# Editing a nanobody against a Pseudoalteromonas orphan protein

The target was an orphan protein from Pseudoalteromonas, or possibly one domain of it: MSNQDITALKHAFTSDKLFYDDANFPRGFSRSGNFTLLEAEILENYGAILQALHKKTVQPSNDLQTQFVKTLQGEQEPSNAFEKAWLKYLKLTTNAARFHTVFGKSKSTGSEISYGRQIEEF

The starting nanobody, numbered sequentially along its chain, was: EVQLVESGGGVVQPGGSLRLSCVASRILTDLSNMAWYRQTPGNQRDWLATIRAGGDTKYADSVKGRFTVSRDNAKNTVYLQMNSLRPEDTALYYCRDAPFNYWGQGTLVTVSS

Structure prediction before any mutation:
Amino acid sequence: MSNQDITALKHAFTSDKLFYDDANFPRGFSRSGNFTLLEAEILENYGAILQALHKKTVQPSNDLQTQFVKTLQGEQEPSNAFEKAWLKYLKLTTNAARFHTVFGKSKSTGSEISYGRQIEEF
Amino acid sequence: EVQLVESGGGVVQPGGSLRLSCVASRILTDLSNMAWYRQTPGNQRDWLATIRAGGDTKYADSVKGRFTVSRDNAKNTVYLQMNSLRPEDTALYYCRDAPFNYWGQGTLVTVSS
């Protein structure tokens, strides 16, 4: 497993949009107690492009973005800080119990998602 | 949290077939890409195949044409059909829920005469 330079990762995932998730982290990522400072920085400044790649609303434009998509598709294990931060965010936001409110982001469901969905008792 | 349980491993002769199953403890979402890996002692796990929620599949070159991955969403189960098995396919086979990095405990496949 290789460690990749954080500077190279920041260049590869450059984004002009901030990312936040008020439903799950109303005080932001850094104040939630769930993330290290680096993880919160990655999510705040790069989460929008990471989400877009995950949802396939954009195509990967470089090798590090291609690796990120392969990790999400199960073709390789997570190996860098961006992949690990995004997978941690997904685990924290998709293991929720039954939805109780409409989530106003990409998966808005009348009861919910999470995945959706998804209750654990079927 | 998701628990994954693989089954269907066993001993088979070269040229034979096995079907592996991976049962998930909860409904797999449209974010889940389910993958099969295998591992021999002392080596890294090798990716074999992925099936996405929509049914799209992708295979490693080493198994393309011999292995087929499928899923039954009603049963929360992913399958790996392995045909034309060779001794080098002997390994511990794992199922993974890729974006969430959940792994099963593995099921052993031994191909020998």

All structures and effects on binding described here were computed, and none was measured.

## Round 1: Position 101

Changing asparagine 101 to tyrosine, in CDR3, was predicted to lower binding relative to the starting design, which served as the first parent. The binder's Asn101 had rested against Pro78 in a target loop. An aromatic ring often stacks well on proline, but this variant could not be placed on the target with confidence. The site may have lacked room for so long a side chain. The edit was dropped.

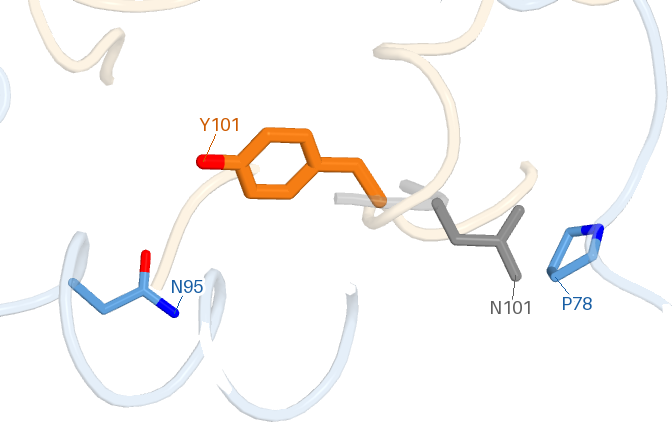
Asparagine 101 to tyrosine, laid onto the parent's pose, with the old side chain in gray, the new one in orange and target Pro78 and Asn95 in blue. The close-ups each come from a single predicted structure, whose polar contacts are dashed; the text follows the consensus of the predictions, so the two can differ.

## Round 2: Positions 96 and 101

The sequence containing arginine 96 to histidine and asparagine 101 to glycine, both in CDR3, was predicted to bind more loosely than the parent. The binder's Arg96 had hydrogen-bonded to the backbone of target Gln76. Histidine has a shorter reach, and glycine has no side chain to lay against target Pro78, so either edit could have cost a contact. No reliable complex emerged to check this, and the parent stayed.

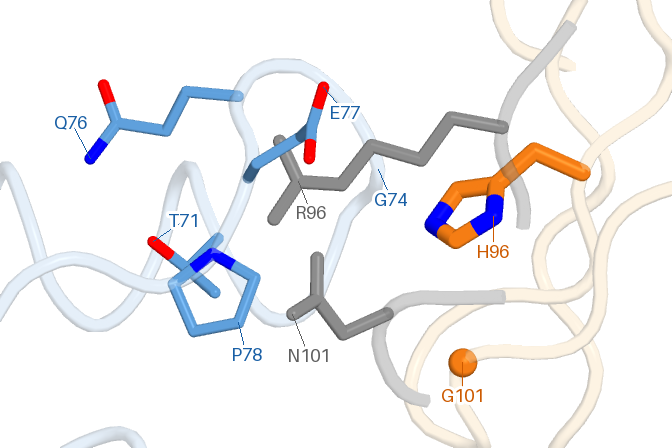
Arginine 96 to histidine and asparagine 101 to glycine, with target Gly74, Gln76, Glu77 and Pro78.

## Round 3: Positions 26 and 99

For arginine 26 to phenylalanine with proline 99 to glycine, the computed result was a loss of binding relative to the parent. Arg26, in CDR1, had only grazed target Thr94 and Asn95, whereas Pro99, in CDR3, had sat against the target's helical Leu72 and Leu90. Glycine would remove that nonpolar contact and loosen the loop. That made it the likelier cause, though the edits were not separated and the variant's placement was uncertain. Neither was kept.

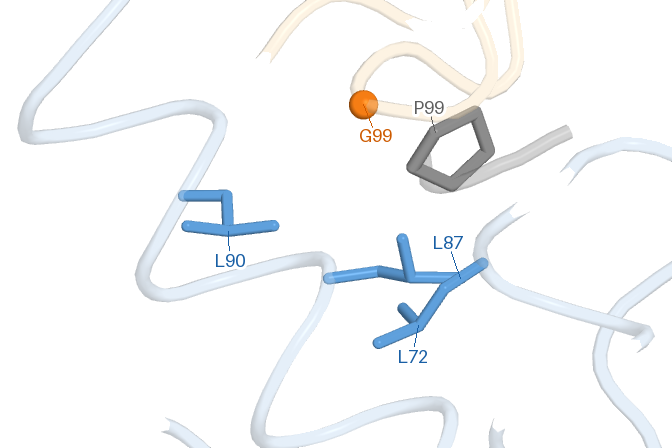
Proline 99 to glycine, with target Leu72, Leu87 and Leu90.

## Round 4: Positions 31 and 101

Predicted affinity decreased from the parent's after changing leucine 31 to alanine and asparagine 101 to isoleucine. Leu31, in CDR1, had made only glancing contact with target His54 and Thr94. Alanine shortened that side chain, while isoleucine put a branched, nonpolar group at the position facing target Pro78. Without a dependable structure, the contacts could not explain the loss, and both edits were discarded.

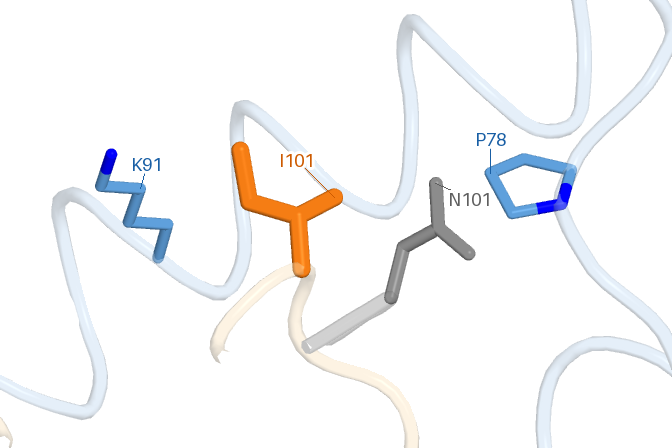
Asparagine 101 to isoleucine, with target Pro78 and Lys91.

## Round 5: Positions 29 and 33

Set against the parent, the variant with threonine 29 to isoleucine and asparagine 33 to tyrosine was predicted to bind more weakly. Of these CDR1 residues, Thr29 had made no consistent contact, but Asn33 had hydrogen-bonded to the backbone of target Leu72 and leaned on target Gln73. A tyrosine could hardly reproduce the short amide's geometry, which may explain why no clear binding mode was found, although the isoleucine could also have contributed. The parent was retained.

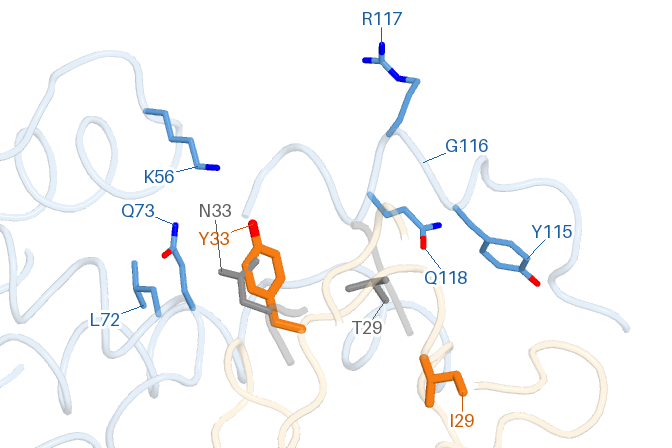
Asparagine 33 to tyrosine and threonine 29 to isoleucine, with target residues including Lys56, Leu72 and Gln73.

## Round 6: Positions 26 and 30

Changing arginine 26 to histidine and aspartate 30 to serine, both in CDR1, was predicted to leave binding about intact. The binder's His26 remained peripheral, brushing target Arg98. Its Ser30 merely skimmed target Phe122, where the aspartate had formed a salt bridge with target Lys107. The binder's Asn101 also came away from target Pro78. Neither lost contact seemed essential, perhaps in the salt bridge's case because water competes well for exposed charges. With nothing gained, the parent stayed.

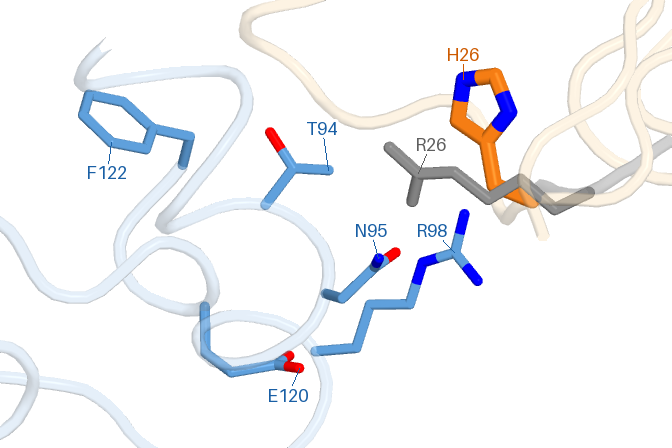
Arginine 26 to histidine, with target Thr94, Asn95, Arg98, Glu120 and Phe122.

## Round 7: Position 96

The sequence containing arginine 96 to tyrosine was predicted to bind more tightly than the parent. This CDR3 position gave up its hydrogen bond to the backbone of target Gln76 and, as the pose shifted, packed against target Gly74. Glycine leaves its backbone exposed, and a flat ring probably covered that surface better than a flexible, charged arginine had. Histidine had not helped in round 2, but it is smaller and came with a second edit. The Tyr96 variant became the parent.

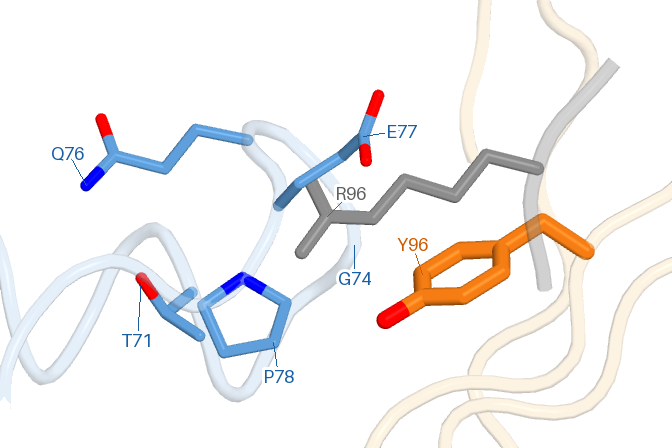
Arginine 96 to tyrosine, with target Thr71, Gly74, Gln76, Glu77 and Pro78.

## Round 8: Position 50

For threonine 50 to aspartate, in CDR2, the computed result was a large loss of binding relative to the new parent. The binder's Thr50 had hydrogen-bonded to the backbone of target Gln73, at the end of a helix. A hydroxyl can donate a hydrogen bond to a backbone carbonyl, whereas a carboxylate cannot and would be repelled. That was a plausible cause, although the variant gave no trustworthy pose. Threonine stayed.

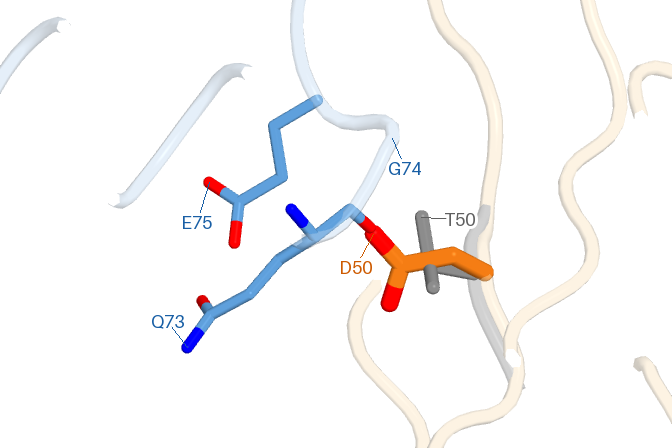
Threonine 50 to aspartate, laid onto the parent's pose, with target Gln73, Gly74 and Glu75.

## Round 9: Position 50

Predicted affinity fell far below the parent's after changing threonine 50 to proline. Again the complex could not be modelled with confidence. Proline has no hydroxyl to offer the backbone of target Gln73, and it may also have distorted the binder's strand. The cost of two such different replacements suggested that threonine's hydrogen bond and fit mattered, and it was retained.

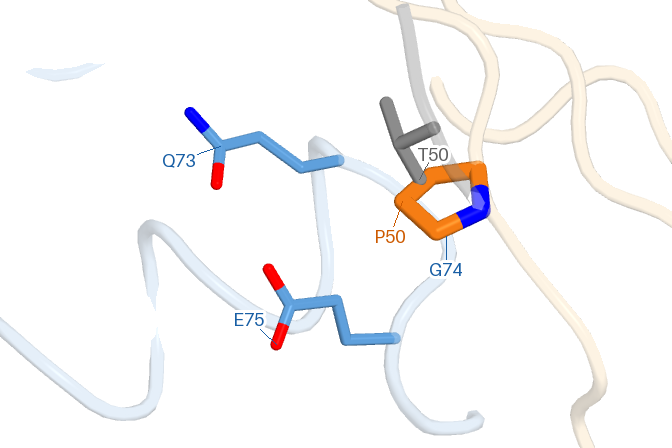
Threonine 50 to proline, with target Gln73, Gly74 and Glu75.

## Round 10: Positions 96 and 101

Compared with the parent, the variant with tyrosine 96 to arginine and asparagine 101 to serine was predicted to bind far more weakly. It removed the ring from target Gly74 and shortened the side chain beside target Pro78, and its position on the target was unresolved. Undoing round 7 presumably explained part of the loss, and serine may have added to it. Both edits were dropped.

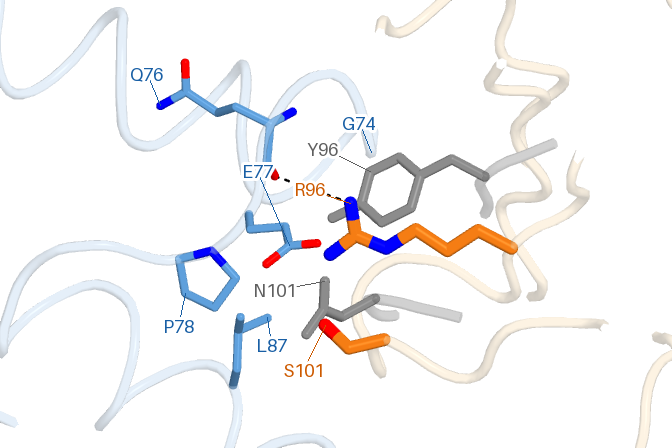
Tyrosine 96 to arginine and asparagine 101 to serine, with target Gly74, Gln76, Glu77, Pro78 and Leu87.

## Round 11: Positions 100 and 101

Changing phenylalanine 100 to alanine and asparagine 101 to histidine was predicted to lower binding. In the parent's CDR3, Phe100 had covered Leu90 and Thr94 on a target helix, and its backbone had hydrogen-bonded to target Lys91. Alanine scarcely reached that lysine. The pose shifted, parting binder Pro99 from target Leu72 and binder Tyr102 from target Lys91.

The binder's His101 did lie against target Glu77 and Pro78, and its framework Tyr37 gained packing against target Gly74. These contacts apparently could not offset those lost along the helices, and the parent stayed.

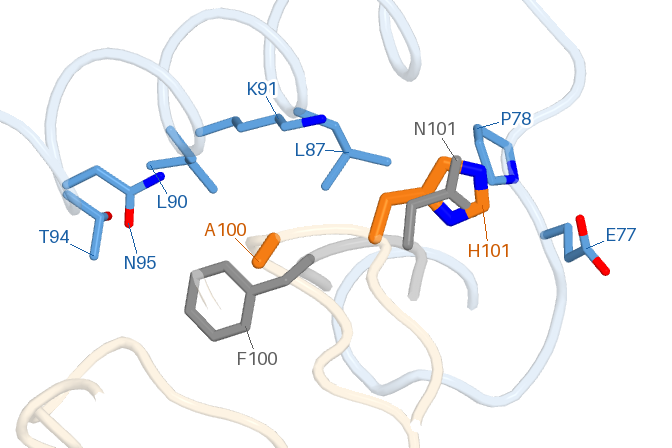
Phenylalanine 100 to alanine and asparagine 101 to histidine, with target Glu77, Pro78, Leu90, Lys91 and Thr94.

## Round 12: Positions 100 and 101

The sequence containing phenylalanine 100 to tyrosine and asparagine 101 to aspartate was predicted to bind about as tightly as the parent. The binder's Tyr100 still covered target Leu90 and Thr94. Its Asp101 packed against target Leu87 in place of Pro78 and took over the backbone hydrogen bond to target Lys91. Read beside round 11, this suggested that these positions could vary if contact with the helix was preserved. Neither edit was carried forward.

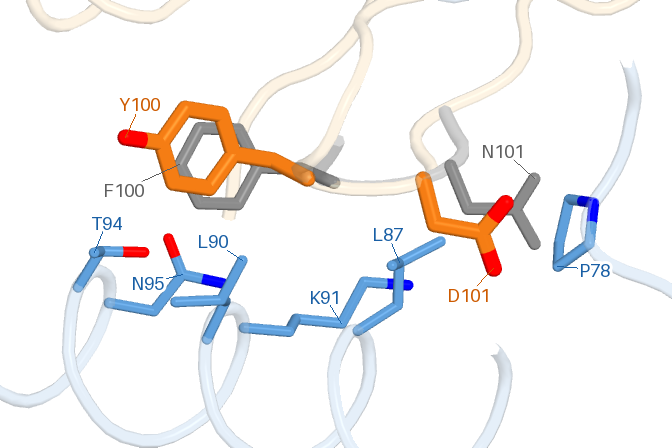
Phenylalanine 100 to tyrosine and asparagine 101 to aspartate, with target Pro78, Leu87, Leu90, Lys91 and Thr94.

## Round 13: Positions 35 and 99

For alanine 35 to serine with proline 99 to serine, the computed result was a loss of binding relative to the parent. In a shifted pose, Ser35 in CDR1 hydrogen-bonded to the backbone of target Gly74, where alanine had simply packed. The binder's Ser99 only brushed target Leu87 and Leu90, whereas proline had nestled against target Leu72 and Leu90. A small polar residue probably suited those leucines poorly, though the effect of Ser35 was not isolated. Both edits were set aside.

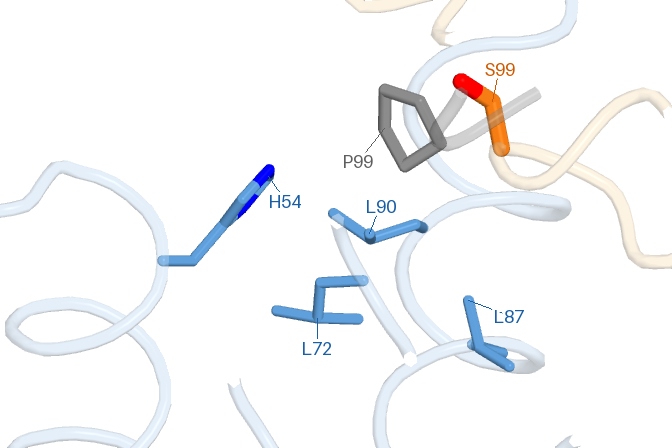
Proline 99 to serine, with target His54, Leu72, Leu87 and Leu90.

## Round 14: Position 52

Predicted affinity increased over the parent's after changing arginine 52 to leucine, in CDR2. The arginine had made a hydrogen bond to target Gln73 and a salt bridge with target Glu75, but had also held its positive charge close to target Lys56. Leucine simply packed against target Gln73.

As the pose adjusted, binder Tyr37 settled onto target Gly74, and binder Lys58 traded packing against target Glu75 for a hydrogen bond to target Gln73. Relief of the repulsion, together with these adjustments, probably outweighed the lost polar contacts. This variant became the parent.

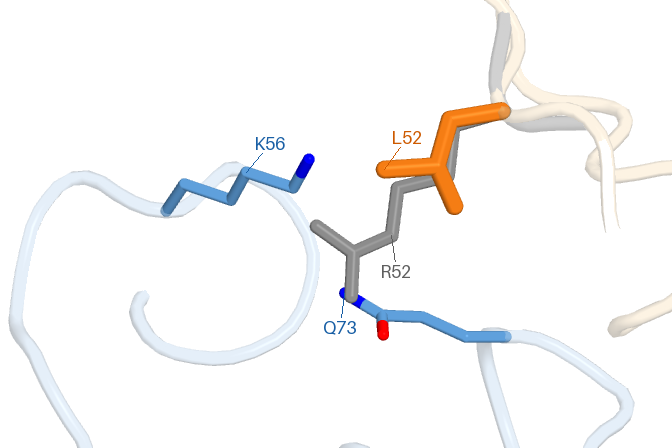
Arginine 52 to leucine, with the old binder laid onto the new pose beside target Lys56 and Gln73.

## Round 15: Positions 54 and 99

Set against the parent, the variant with glycine 54 to aspartate and proline 99 to leucine was predicted to bind far more tightly. Gly54, in CDR2, had lacked a steady partner, while the aspartate formed a salt bridge with target Lys56. The binder's Leu99 lay against target Leu90 and Lys91, where proline had contacted target Leu72, Leu87 and Leu90.

The pose shifted too. Binder Leu31 met target Thr94, binder Tyr37 hydrogen-bonded to the backbone of target Glu75, and binder Tyr96 reached target Glu77. Meanwhile, binder Phe100 left target Leu90 and Thr94 and lost its backbone hydrogen bond to target Lys91. Charge pairing and nonpolar repacking could both have contributed, and the edits passed together into the new parent.

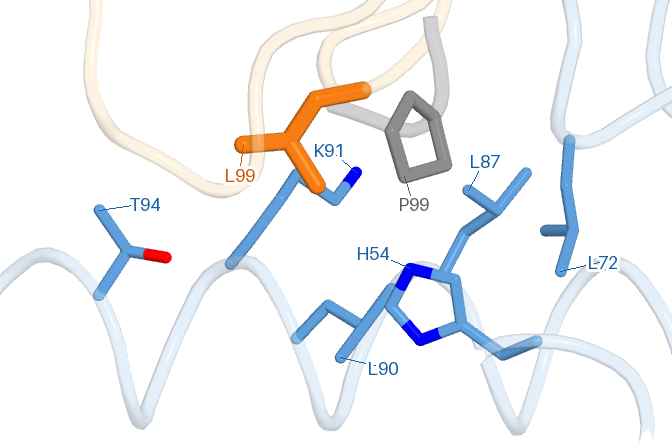
Proline 99 to leucine, with target His54, Leu72, Leu87, Leu90, Lys91 and Thr94.

## Round 16: Position 99

Changing leucine 99 to aspartate was predicted to lower binding relative to the parent. Packing against target Leu90 and Lys91 gave way to faint contact with target His54, Leu72, Leu87 and Leu90. The binder moved, bringing its Leu28 onto target Val102 and its Leu31 from target Thr94 to Arg98, while its Tyr96 lost target Glu77. A carboxylate is costly to bury among leucines, and the result fitted the preference for nonpolar packing that the glycine and serine variants had suggested. Leucine stayed.

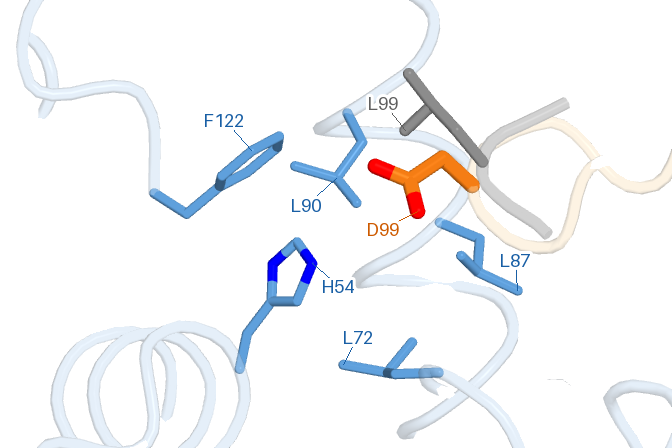
Leucine 99 to aspartate, with the old binder laid onto the new pose beside target His54, Leu72, Leu87, Leu90 and Phe122.

## The final design

The best design came from round 15 and was predicted to bind far better than the start, with a confidently modelled interface. It carried arginine 52 to leucine, glycine 54 to aspartate, arginine 96 to tyrosine and proline 99 to leucine.

Its sequence was: EVQLVESGGGVVQPGGSLRLSCVASRILTDLSNMAWYRQTPGNQRDWLATILADGDTKYADSVKGRFTVSRDNAKNTVYLQMNSLRPEDTALYYCYDALFNYWGQGTLVTVSS

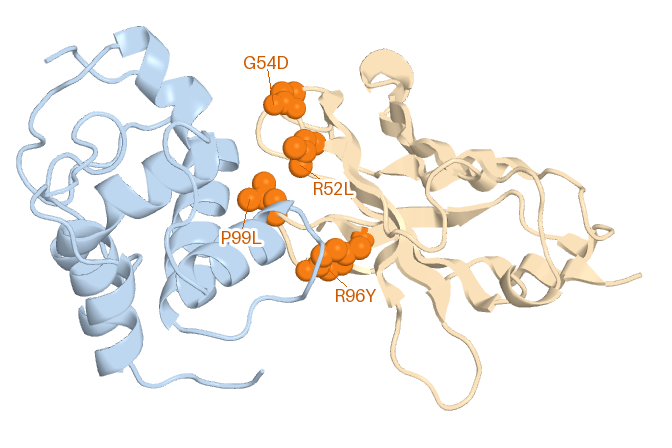
The whole final complex, with the target in pale blue, the binder in pale orange and the side chains that differ from the start as orange spheres.

## What the predictions favored

The predictions favored a binder that gripped the target's backbone from Leu72 to Gln76. The binder's Asn33, Tyr37 and Thr50 supplied hydrogen bonds, while its small Ala35 and aromatic Tyr96 covered target Gly74. Its framework Trp47 and Trp103 lay against target Glu75 and Glu77, respectively. Single edits most directly supported threonine at 50 and tyrosine at 96.

Near target Lys56, the preferred CDR2 residues were neutral or acidic: Leu52 packed against target Gln73, and binder Asp54 and Asp56 both paired with the lysine. The binder's Lys58 paired with target Glu75. Along the target helix bearing Leu90, Lys91 and Thr94, the favored side chains were nonpolar, as in binder Leu31, Leu99 and Phe100.

The predictions argued against arginine at binder positions 52 and 96, aspartate or proline at 50, aspartate at 99 and tyrosine at 101. Paired edits also cautioned, less firmly, against glycine or serine at 99, alanine at 100 and a bulky ring at 33.